# Side-chain changes at a nanobody interface with an RNase regulator domain protein

The target was a regulator of ribonuclease activity B domain-containing protein from the Bacteroidota/Chlorobiota group. All structures and binding effects described here came from computation, not experiment.

Target sequence: MDYNKRLLRELNARVLELININGNDYESKPIRFHFYSKDENQATNLSIELYEMGGKIKPVVKFEDRWSIVAEFNNIQIEKNDIDNFTDVMVSLAEEFDCSYDGWETEM

Starting nanobody: QVQLVESGGGLVQAGGSLRLSCAASGFEISRSSMAWYRQAPGKEREWVAAIFKRATSAKYADSVKGRFTISRDNAKNTVYLQMNSLKPEDTAVYYCYVFGGQGYWGQGTQVTVSA

Predicted starting complex, target first:
């Protein structure tokens, strides 16, 4: 496992720990993945792909010098293995569209 | 009803090749993003390769780049994983997955690579 994948695993584990510390039942909560891009066309293309993958897409908006993409999924189990597997795909998907993956969150 | 059925696994010597198939029913693979995952004994399931609906290229985990190729045959509604230059570390159960409003896993097919 390379350094970047190890870091991703560590961040996923930390977010999951924070959810558990708050005592939340998270197994049915939506998960939102965050991305950004300096290219509006690529941000739009990524948002369309995420929509077709089953995501609910918030409006793509410009903030400072980049475009923000947020996709919400309701079909992912909030547990380490499923999160790790899905975030691996999200990183690779972002790279395909020359976008950057920026993490995930869920309601508390 | 969505179903994914993997086949083509087996025992192969290191350096050999296998082609896995994932036959899909209940949806059209041409309109879907799909992936292969694998799980070795005692390890967590890991992503291997993906083919995205709108992307022009497939994506691969670093451990398999240059050796594995994901492809699809829309006429047969089937996704393939061509695995070349196999190593003992590739020994695992391989699973097909489809993204969507409700994602679906196949049952898996065993690949065993002997030294």
């Amino acid at each position: 496992m390379d350094y970047n994948k190890r870091l991703l695993r560590e961040l996923n584990a930390r977010v999951l720990e924070l959810i558990n510390i708050n005592g939340n039942d998270y197994e049915s909560k939506p998960i939102r993945f965050h991305f950004y891009s300096k290219d509006e066309n690529q941000a739009t293309n990524l948002s369309i792909e995420l929509y077709e993958m089953g995501g609910k897409i918030k409006p793509v908006v410009k903030f400072e010098d980049r475009w923000s993409i947020v996709a919400e999924f309701n079909n992912i189990q909030i547990e380490k293995n499923d999160i790790d597997n899905f975030t691996d795909v999200m990183v690779s998907l972002a790279e395909e569209f020359d976008c950057s993956y920026d993490g995930w969150e869920t309601e508390m | 009803q969505v179903q994914l059925v993997e086949s083509g696994g087996g025992l192969v010597q290191a350096g050999g090749s296998l082609r896995l198939s994932c036959a899909a029913s209940g949806f059209e693979i041409s309109r879907s993003s799909m992936a292969w995952y694998r799980q070795a004994p005692g390890k967590e399931r890991e992503w291997v390769a993906a083919i995205f609906k709108r992307a022009t290229s497939a994506k691969y985990a670093d451990s398999v780049k240059g050796r594995f190729t994901i492809s699809r045959d829309n006429a047969k509604n089937t996704v393939y994983l061509q695995m070349n230059s196999l190593k003992p570390e590739d020994t695992a159960v391989y699973y097909c997955y489809v993204f969507g409003g409700q994602g679906y896993w196949g049952q898996g097919t065993q690949v065993t690579v002997s030294a």

Residues are numbered sequentially along each chain, without an antibody numbering scheme. The starting nanobody lay against a largely helical, acidic surface. Its Trp47, Phe52 and Phe99 covered a hydrophobic patch that included target Met53, Phe86, Val89 and Leu93. CDR2 reached target Glu49, Glu52 and Glu96, the CDR3 backbone hydrogen-bonded to target Met53 and Asn75, and the framework met target Asn81 and Asn85. Each variant was made from the running best, initially this design, and compared with it.

## CDR3 and the loops facing the target's glutamates

The first variant combined Tyr97→Trp and Gly100→Thr. Tyr97 had rested on target Phe86, and Gly100 had made backbone hydrogen bonds to target Met53 and Asn75. The pair was predicted to be deleterious. No reliable binding arrangement emerged; either enlargement might have crowded CDR3.

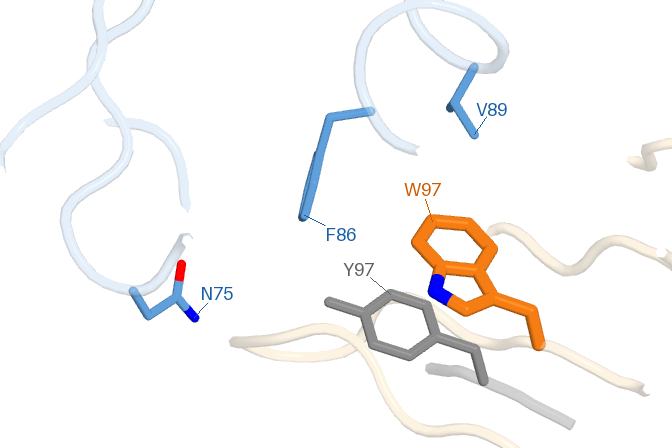
Tyr97→Trp near target Asn75, Phe86 and Val89, with the old side chain in gray, the new one in orange and target residues in blue. Only one of the repeated predictions is pictured each time, with dashes for its possible hydrogen bonds; the discussion ignores those that don't recur across predictions.

Lys53→Ala shortened a residue that lay against target Glu52, formed a salt bridge with it, and bonded through its backbone to target Glu49. This change was predicted to be beneficial and gave a new running best. Alanine kept everything but the salt bridge, while nearby Phe52 and Ala55 gained contacts with target Glu49 and Phe97, respectively. The smaller residue may have let CDR2 settle differently.

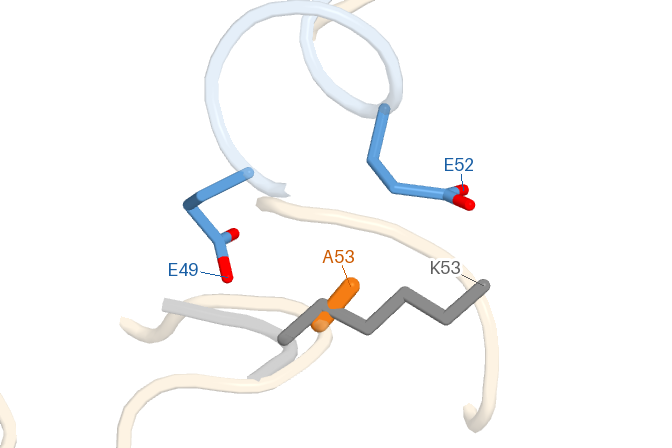
Lys53→Ala beside target Glu49 and Glu52.

Ser32→Arg, at a position without stable target contact, was paired with Gly100→Thr at the backbone link to target Met53 and Asn75. The predicted effect was deleterious. Arg32 only grazed target Glu52, Thr100 lost the bond to target Met53, and Phe52 lost contact with that methionine too. Weaker engagement of the methionine was a possible cause, though neither change was isolated.

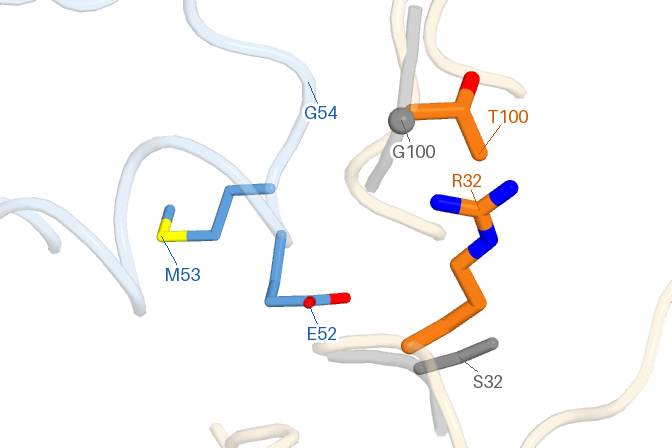
Gly100→Thr and Ser32→Arg with target Glu52, Met53 and Gly54.

Ser57→Thr added a methyl group to a residue hydrogen-bonded to target Glu96. It was predicted to be neutral and was not retained. Threonine, which also carries a hydroxyl, preserved the bond.

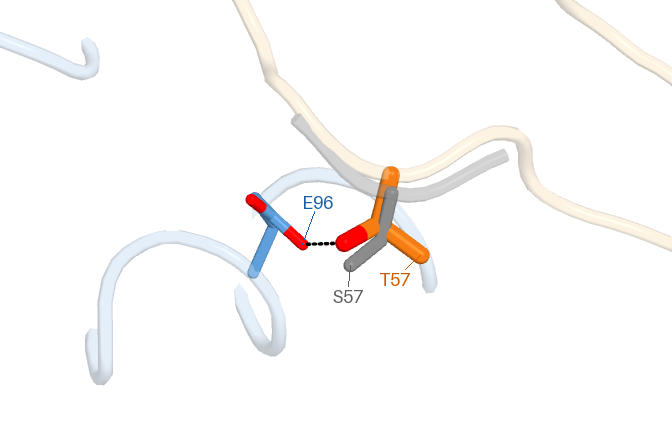
Ser57→Thr beside target Glu96.

The next variant carried Ser32→Arg, Thr56→Arg and Gly101→Glu. Ser32 had no lasting partner, Thr56 had hydrogen-bonded to target Glu96, and the Gly101 backbone to target Asn75. Together they were predicted to be beneficial, and all three entered the running best. Neither arginine held a consistent contact, and Glu101 kept the backbone bond. Ser33 gained contact with target Met53, and Arg54 with target Glu49. Added positive charge may have suited the acidic surface, but no single change could be credited.

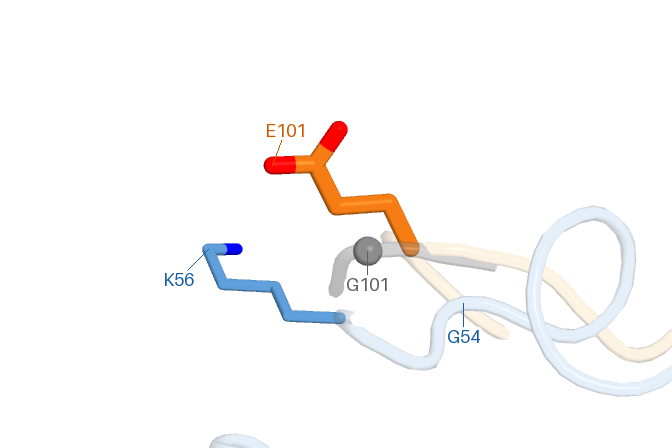
Gly101→Glu near target Gly54 and Lys56.

## The hydrophobic patch and the CDR2 turn

Phe99→Met removed a ring that sat against target Met53, Phe86 and Val89. Prediction marked it as strongly deleterious, and the complex could no longer be modelled with confidence. Although hydrophobic, flexible methionine probably could not replace the broad, rigid aromatic surface.

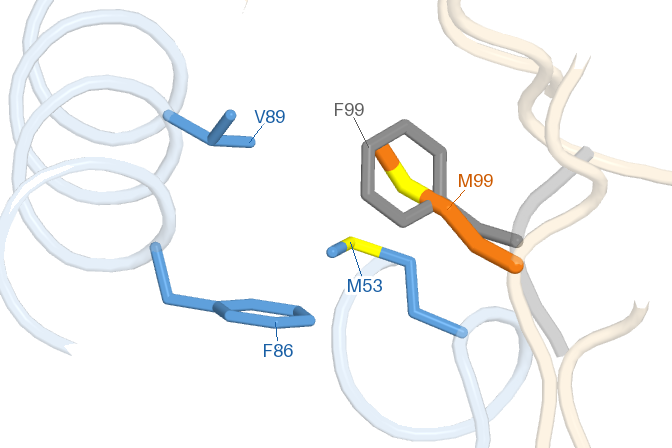
Phe99→Met among target Met53, Phe86 and Val89.

Ala55→Gly deleted a methyl group from a residue in contact with target Glu96. The change was predicted to be beneficial and was carried forward. Gly55 only brushed target Glu96 and Phe97, but Phe52 now reached target Ser92 and Glu96, and Arg54 reached target Phe97. Glycine's small size and backbone freedom may have let its neighbours approach the helix.

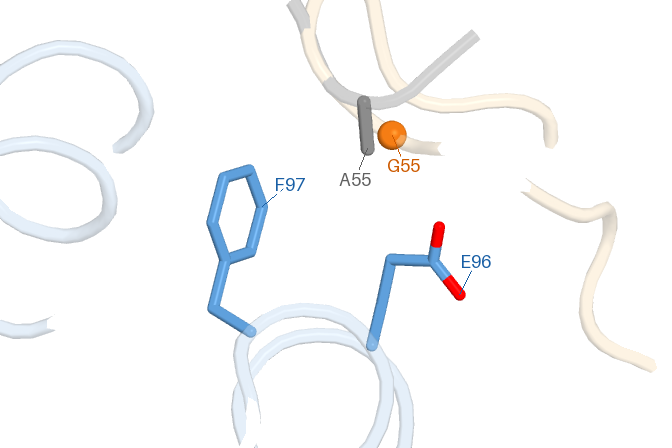
Ala55→Gly near target Glu96 and Phe97.

## The Glu96 contact and the Asn75 edge

Glu28→Thr, Ser57→Thr and Gly100→Thr were introduced together. Glu28 had no persistent contact, Ser57 bonded to target Glu96, and Gly100 to target Met53 and Asn75. The set was predicted to be neutral and was left aside. Thr28 remained unengaged and Thr57 kept its bonds. Thr100 again lost the Met53 bond, perhaps offset by a new one from Arg32 to the backbone of target Glu52.

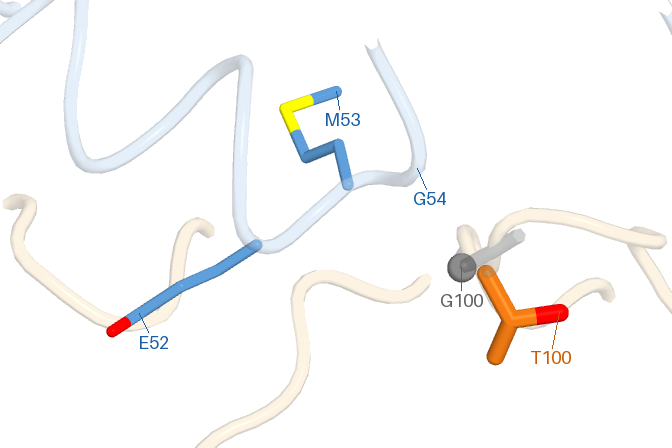
Gly100→Thr with target Glu52, Met53 and Gly54.

Ser57→Thr was then repeated alone, with the serine now bonding to target Glu96 through both backbone and side chain. Again the prediction was neutral, and the running best stood. Both bonds survived, suggesting that either small hydroxyl residue sufficed.

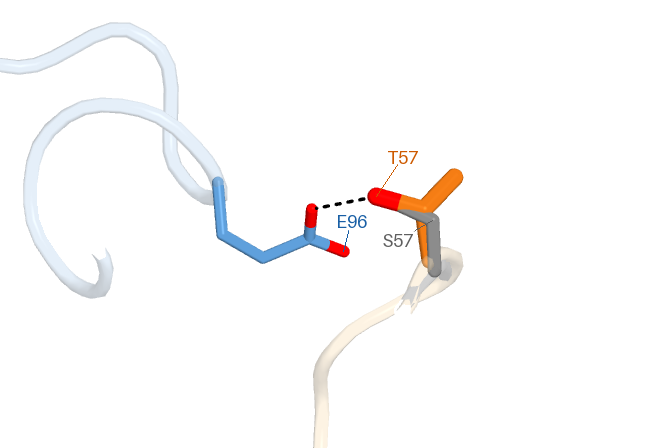
Ser57→Thr and target Glu96.

Another variant joined Ser57→Thr and Gly100→Thr, at those same hydrogen-bonding positions, with Gly103→His, where glycine had no stable partner. This combination was predicted to be strongly deleterious. No dependable docking was obtained. Since Thr57 and Thr100 had just been tolerated together, suspicion fell on the histidine or on the joint loss of two CDR3 glycines.

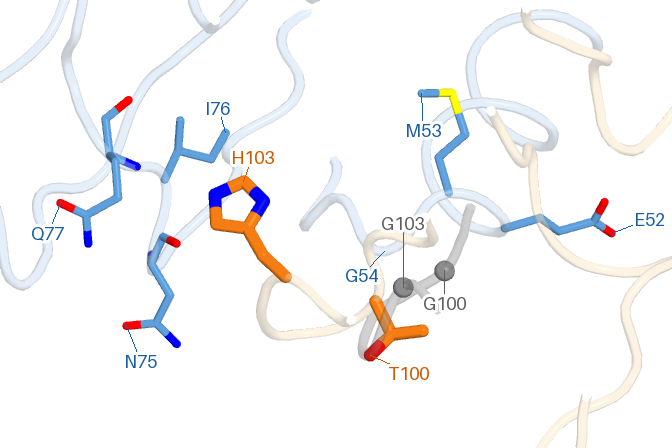
Gly100→Thr and Gly103→His near target Glu52, Met53, Gly54, Asn75, Ile76 and Gln77.

Gln102→Glu and Gly103→His altered two residues that made no regular contact with the target. The pair, predicted to be neutral, was not kept. Glu102 stayed free, while His103 lay against target Asn75 and hydrogen-bonded to it without evident benefit. Histidine could therefore be accommodated with Gly100 intact, suggesting that the preceding result arose from the combination.

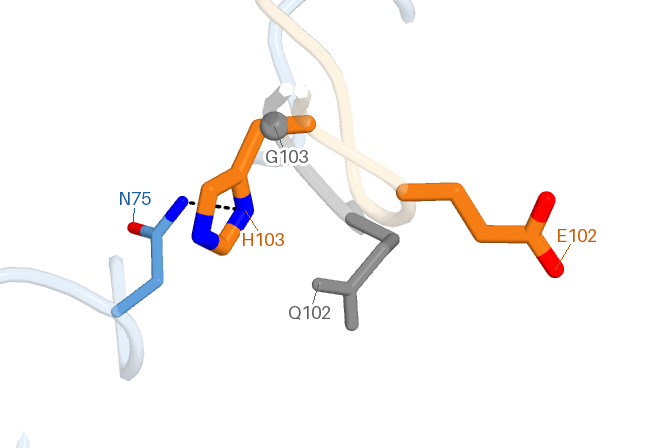
Gly103→His and Gln102→Glu near target Asn75.

## Charged and aromatic positions in and around CDR2

Arg54→Tyr replaced a residue that formed salt bridges with target Glu49 and Glu52, bonded to Glu49 through its backbone, and lay along target Ile48 and Phe97. A strongly deleterious effect was predicted, with no trustworthy placement of the nanobody. Tyrosine offered nonpolar surface but presumably could not substitute for a charge shared between two carboxylates.

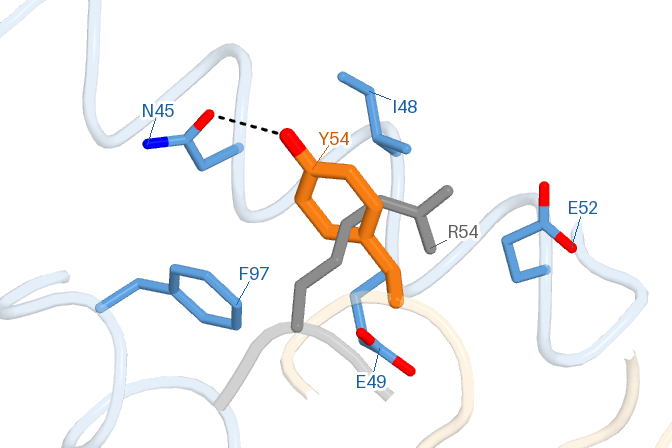
Arg54→Tyr among target Asn45, Ile48, Glu49, Glu52 and Phe97.

Lys59→Arg kept the charge of a residue that touched target Ser92, Glu95 and Glu96 and formed a salt bridge with Glu96. It was predicted to be deleterious. Arginine retained these contacts and added a salt bridge to target Glu95, so the contacts did not explain the result.

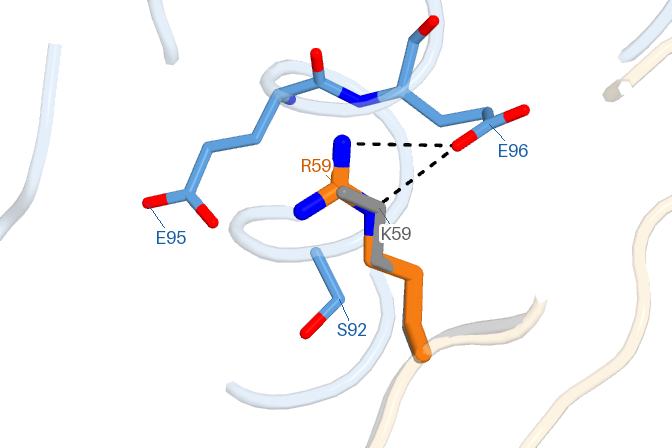
Lys59→Arg beside target Ser92, Glu95 and Glu96.

Phe52→Tyr, Arg56→Tyr and Gly100→Asp formed the next variant. Phe52 had contacted target Met53, Val89, Ser92, Leu93 and Glu96; the Arg56 backbone by now bonded to target Glu96, and Gly100 to target Met53 and Asn75. The three were predicted to be strongly deleterious. Tyr52 hydrogen-bonded to target Ser92 and the Val89 backbone but lost nonpolar contact with target Met53 and Val89. Tyr56 scarcely reached target Glu96, whereas Asp100 kept both backbone bonds. A hydroxyl in the hydrophobic patch and a more negative binder were both plausible, unseparated causes.

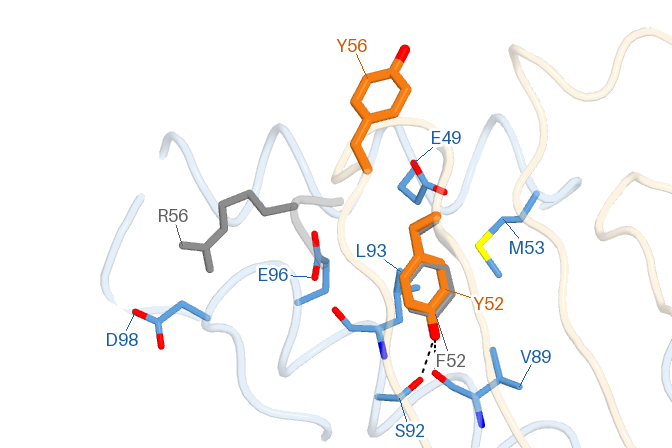
Phe52→Tyr and Arg56→Tyr with target Glu49, Met53, Val89, Ser92, Leu93, Glu96 and Asp98.

Ser57→Thr, at the hydrogen bonds to target Glu96, was combined with Ala58→Gly, at a position lacking stable contact. The prediction was beneficial, and both joined the running best. Thr57 kept its bonds, Gly58 gained no partner, and Lys59 lost contact with target Glu95. Because Thr57 alone had been neutral, the gain probably required Gly58, perhaps through backbone freedom; no new contact accounted for it.

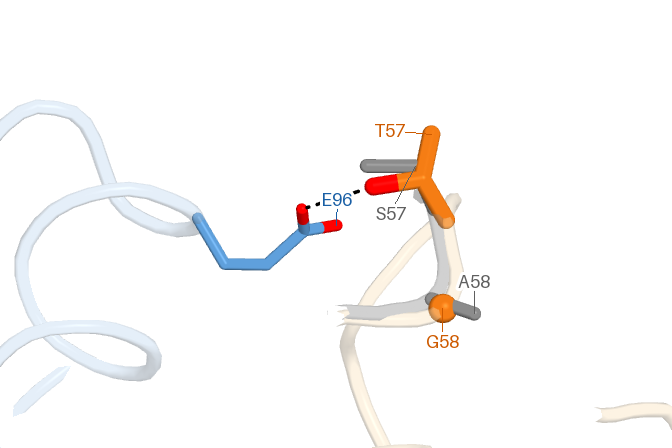
Ser57→Thr and Ala58→Gly near target Glu96.

Phe52→Asn put a small amide in place of the ring spanning target Met53, Val89, Ser92, Leu93 and Glu96. This was predicted to be strongly deleterious, and the binding mode became uncertain. Asparagine was probably too short and polar to cover the patch.

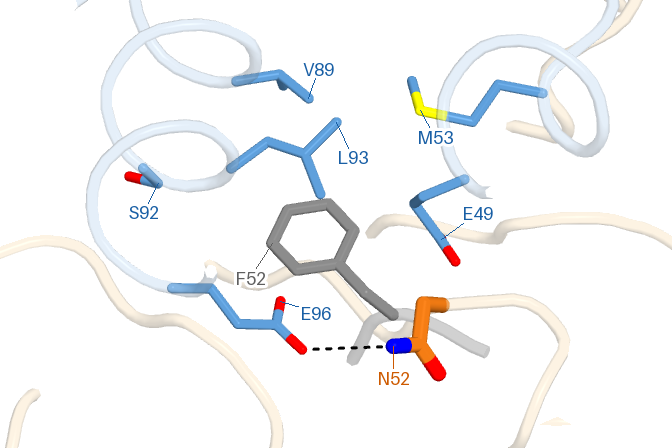
Phe52→Asn among target Glu49, Met53, Val89, Ser92, Leu93 and Glu96.

Gly55→Lys and Gly100→Tyr enlarged two glycines, the first lightly touching target Glu96 and Phe97, the second bonded to target Met53 and Asn75. Their joint effect was predicted to be strongly deleterious. Lys55 lay against target Glu96 and Phe97, but Tyr100 lost both backbone bonds. Phe52 also lost target Met53, and Arg54 lost target Phe97. Bulk at either position may have displaced these neighbours.

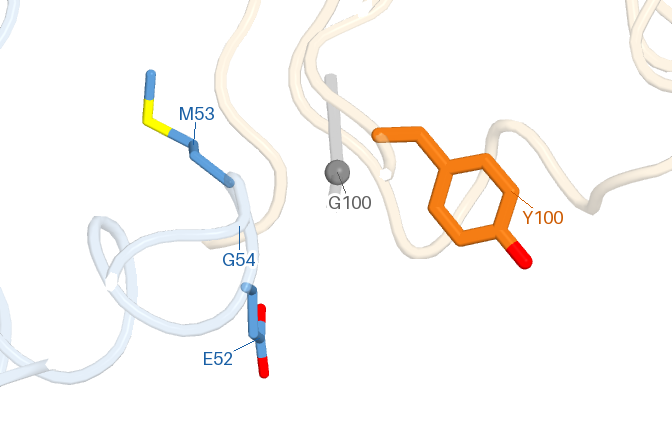
Gly100→Tyr with target Glu52, Met53 and Gly54.

## The interface as a whole

The best design overall carried Ser32→Arg, Lys53→Ala, Ala55→Gly, Thr56→Arg, Ser57→Thr, Ala58→Gly and Gly101→Glu. It was predicted to be a large improvement on the start, with a confidently modelled interface.

Final nanobody: QVQLVESGGGLVQAGGSLRLSCAASGFEISRRSMAWYRQAPGKEREWVAAIFARGRTGKYADSVKGRFTISRDNAKNTVYLQMNSLKPEDTAVYYCYVFGEQGYWGQGTQVTVSA

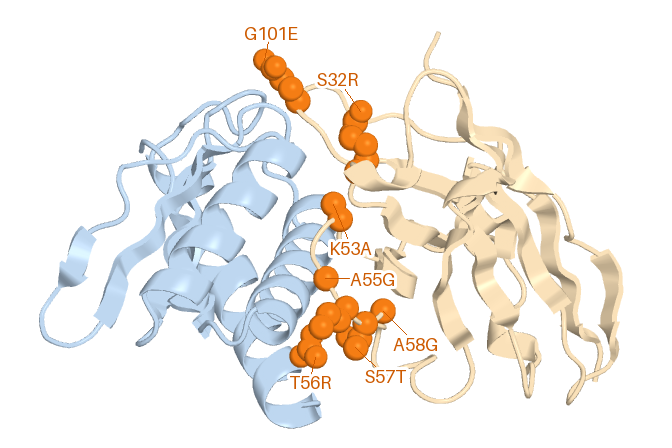
The final complex, with the target in pale blue, the nanobody in pale orange and side chains that differ from the start as orange spheres.

Against this target, the predictions favored phenylalanine at nanobody positions 52 and 99, covering target Met53, Phe86, Val89 and Leu93. Trp47 and the framework contacts with target Asn81 and Asn85 persisted but were never varied. Around the patch, the predictions favored Arg54 between target Glu49 and Glu52, with Lys59 and either serine or threonine at 57 facing target Glu96. Small residues suited the rest of the loop: alanine at 53, glycine at 55 and probably glycine at 58.

The changes to avoid, on these predictions, were loss of either phenylalanine ring or of Arg54, and arginine at 59. Gly100 was also best left in place: although it was never changed alone, no variant replacing it improved. Extra salt bridges or hydrogen bonds did not by themselves signal better predicted binding.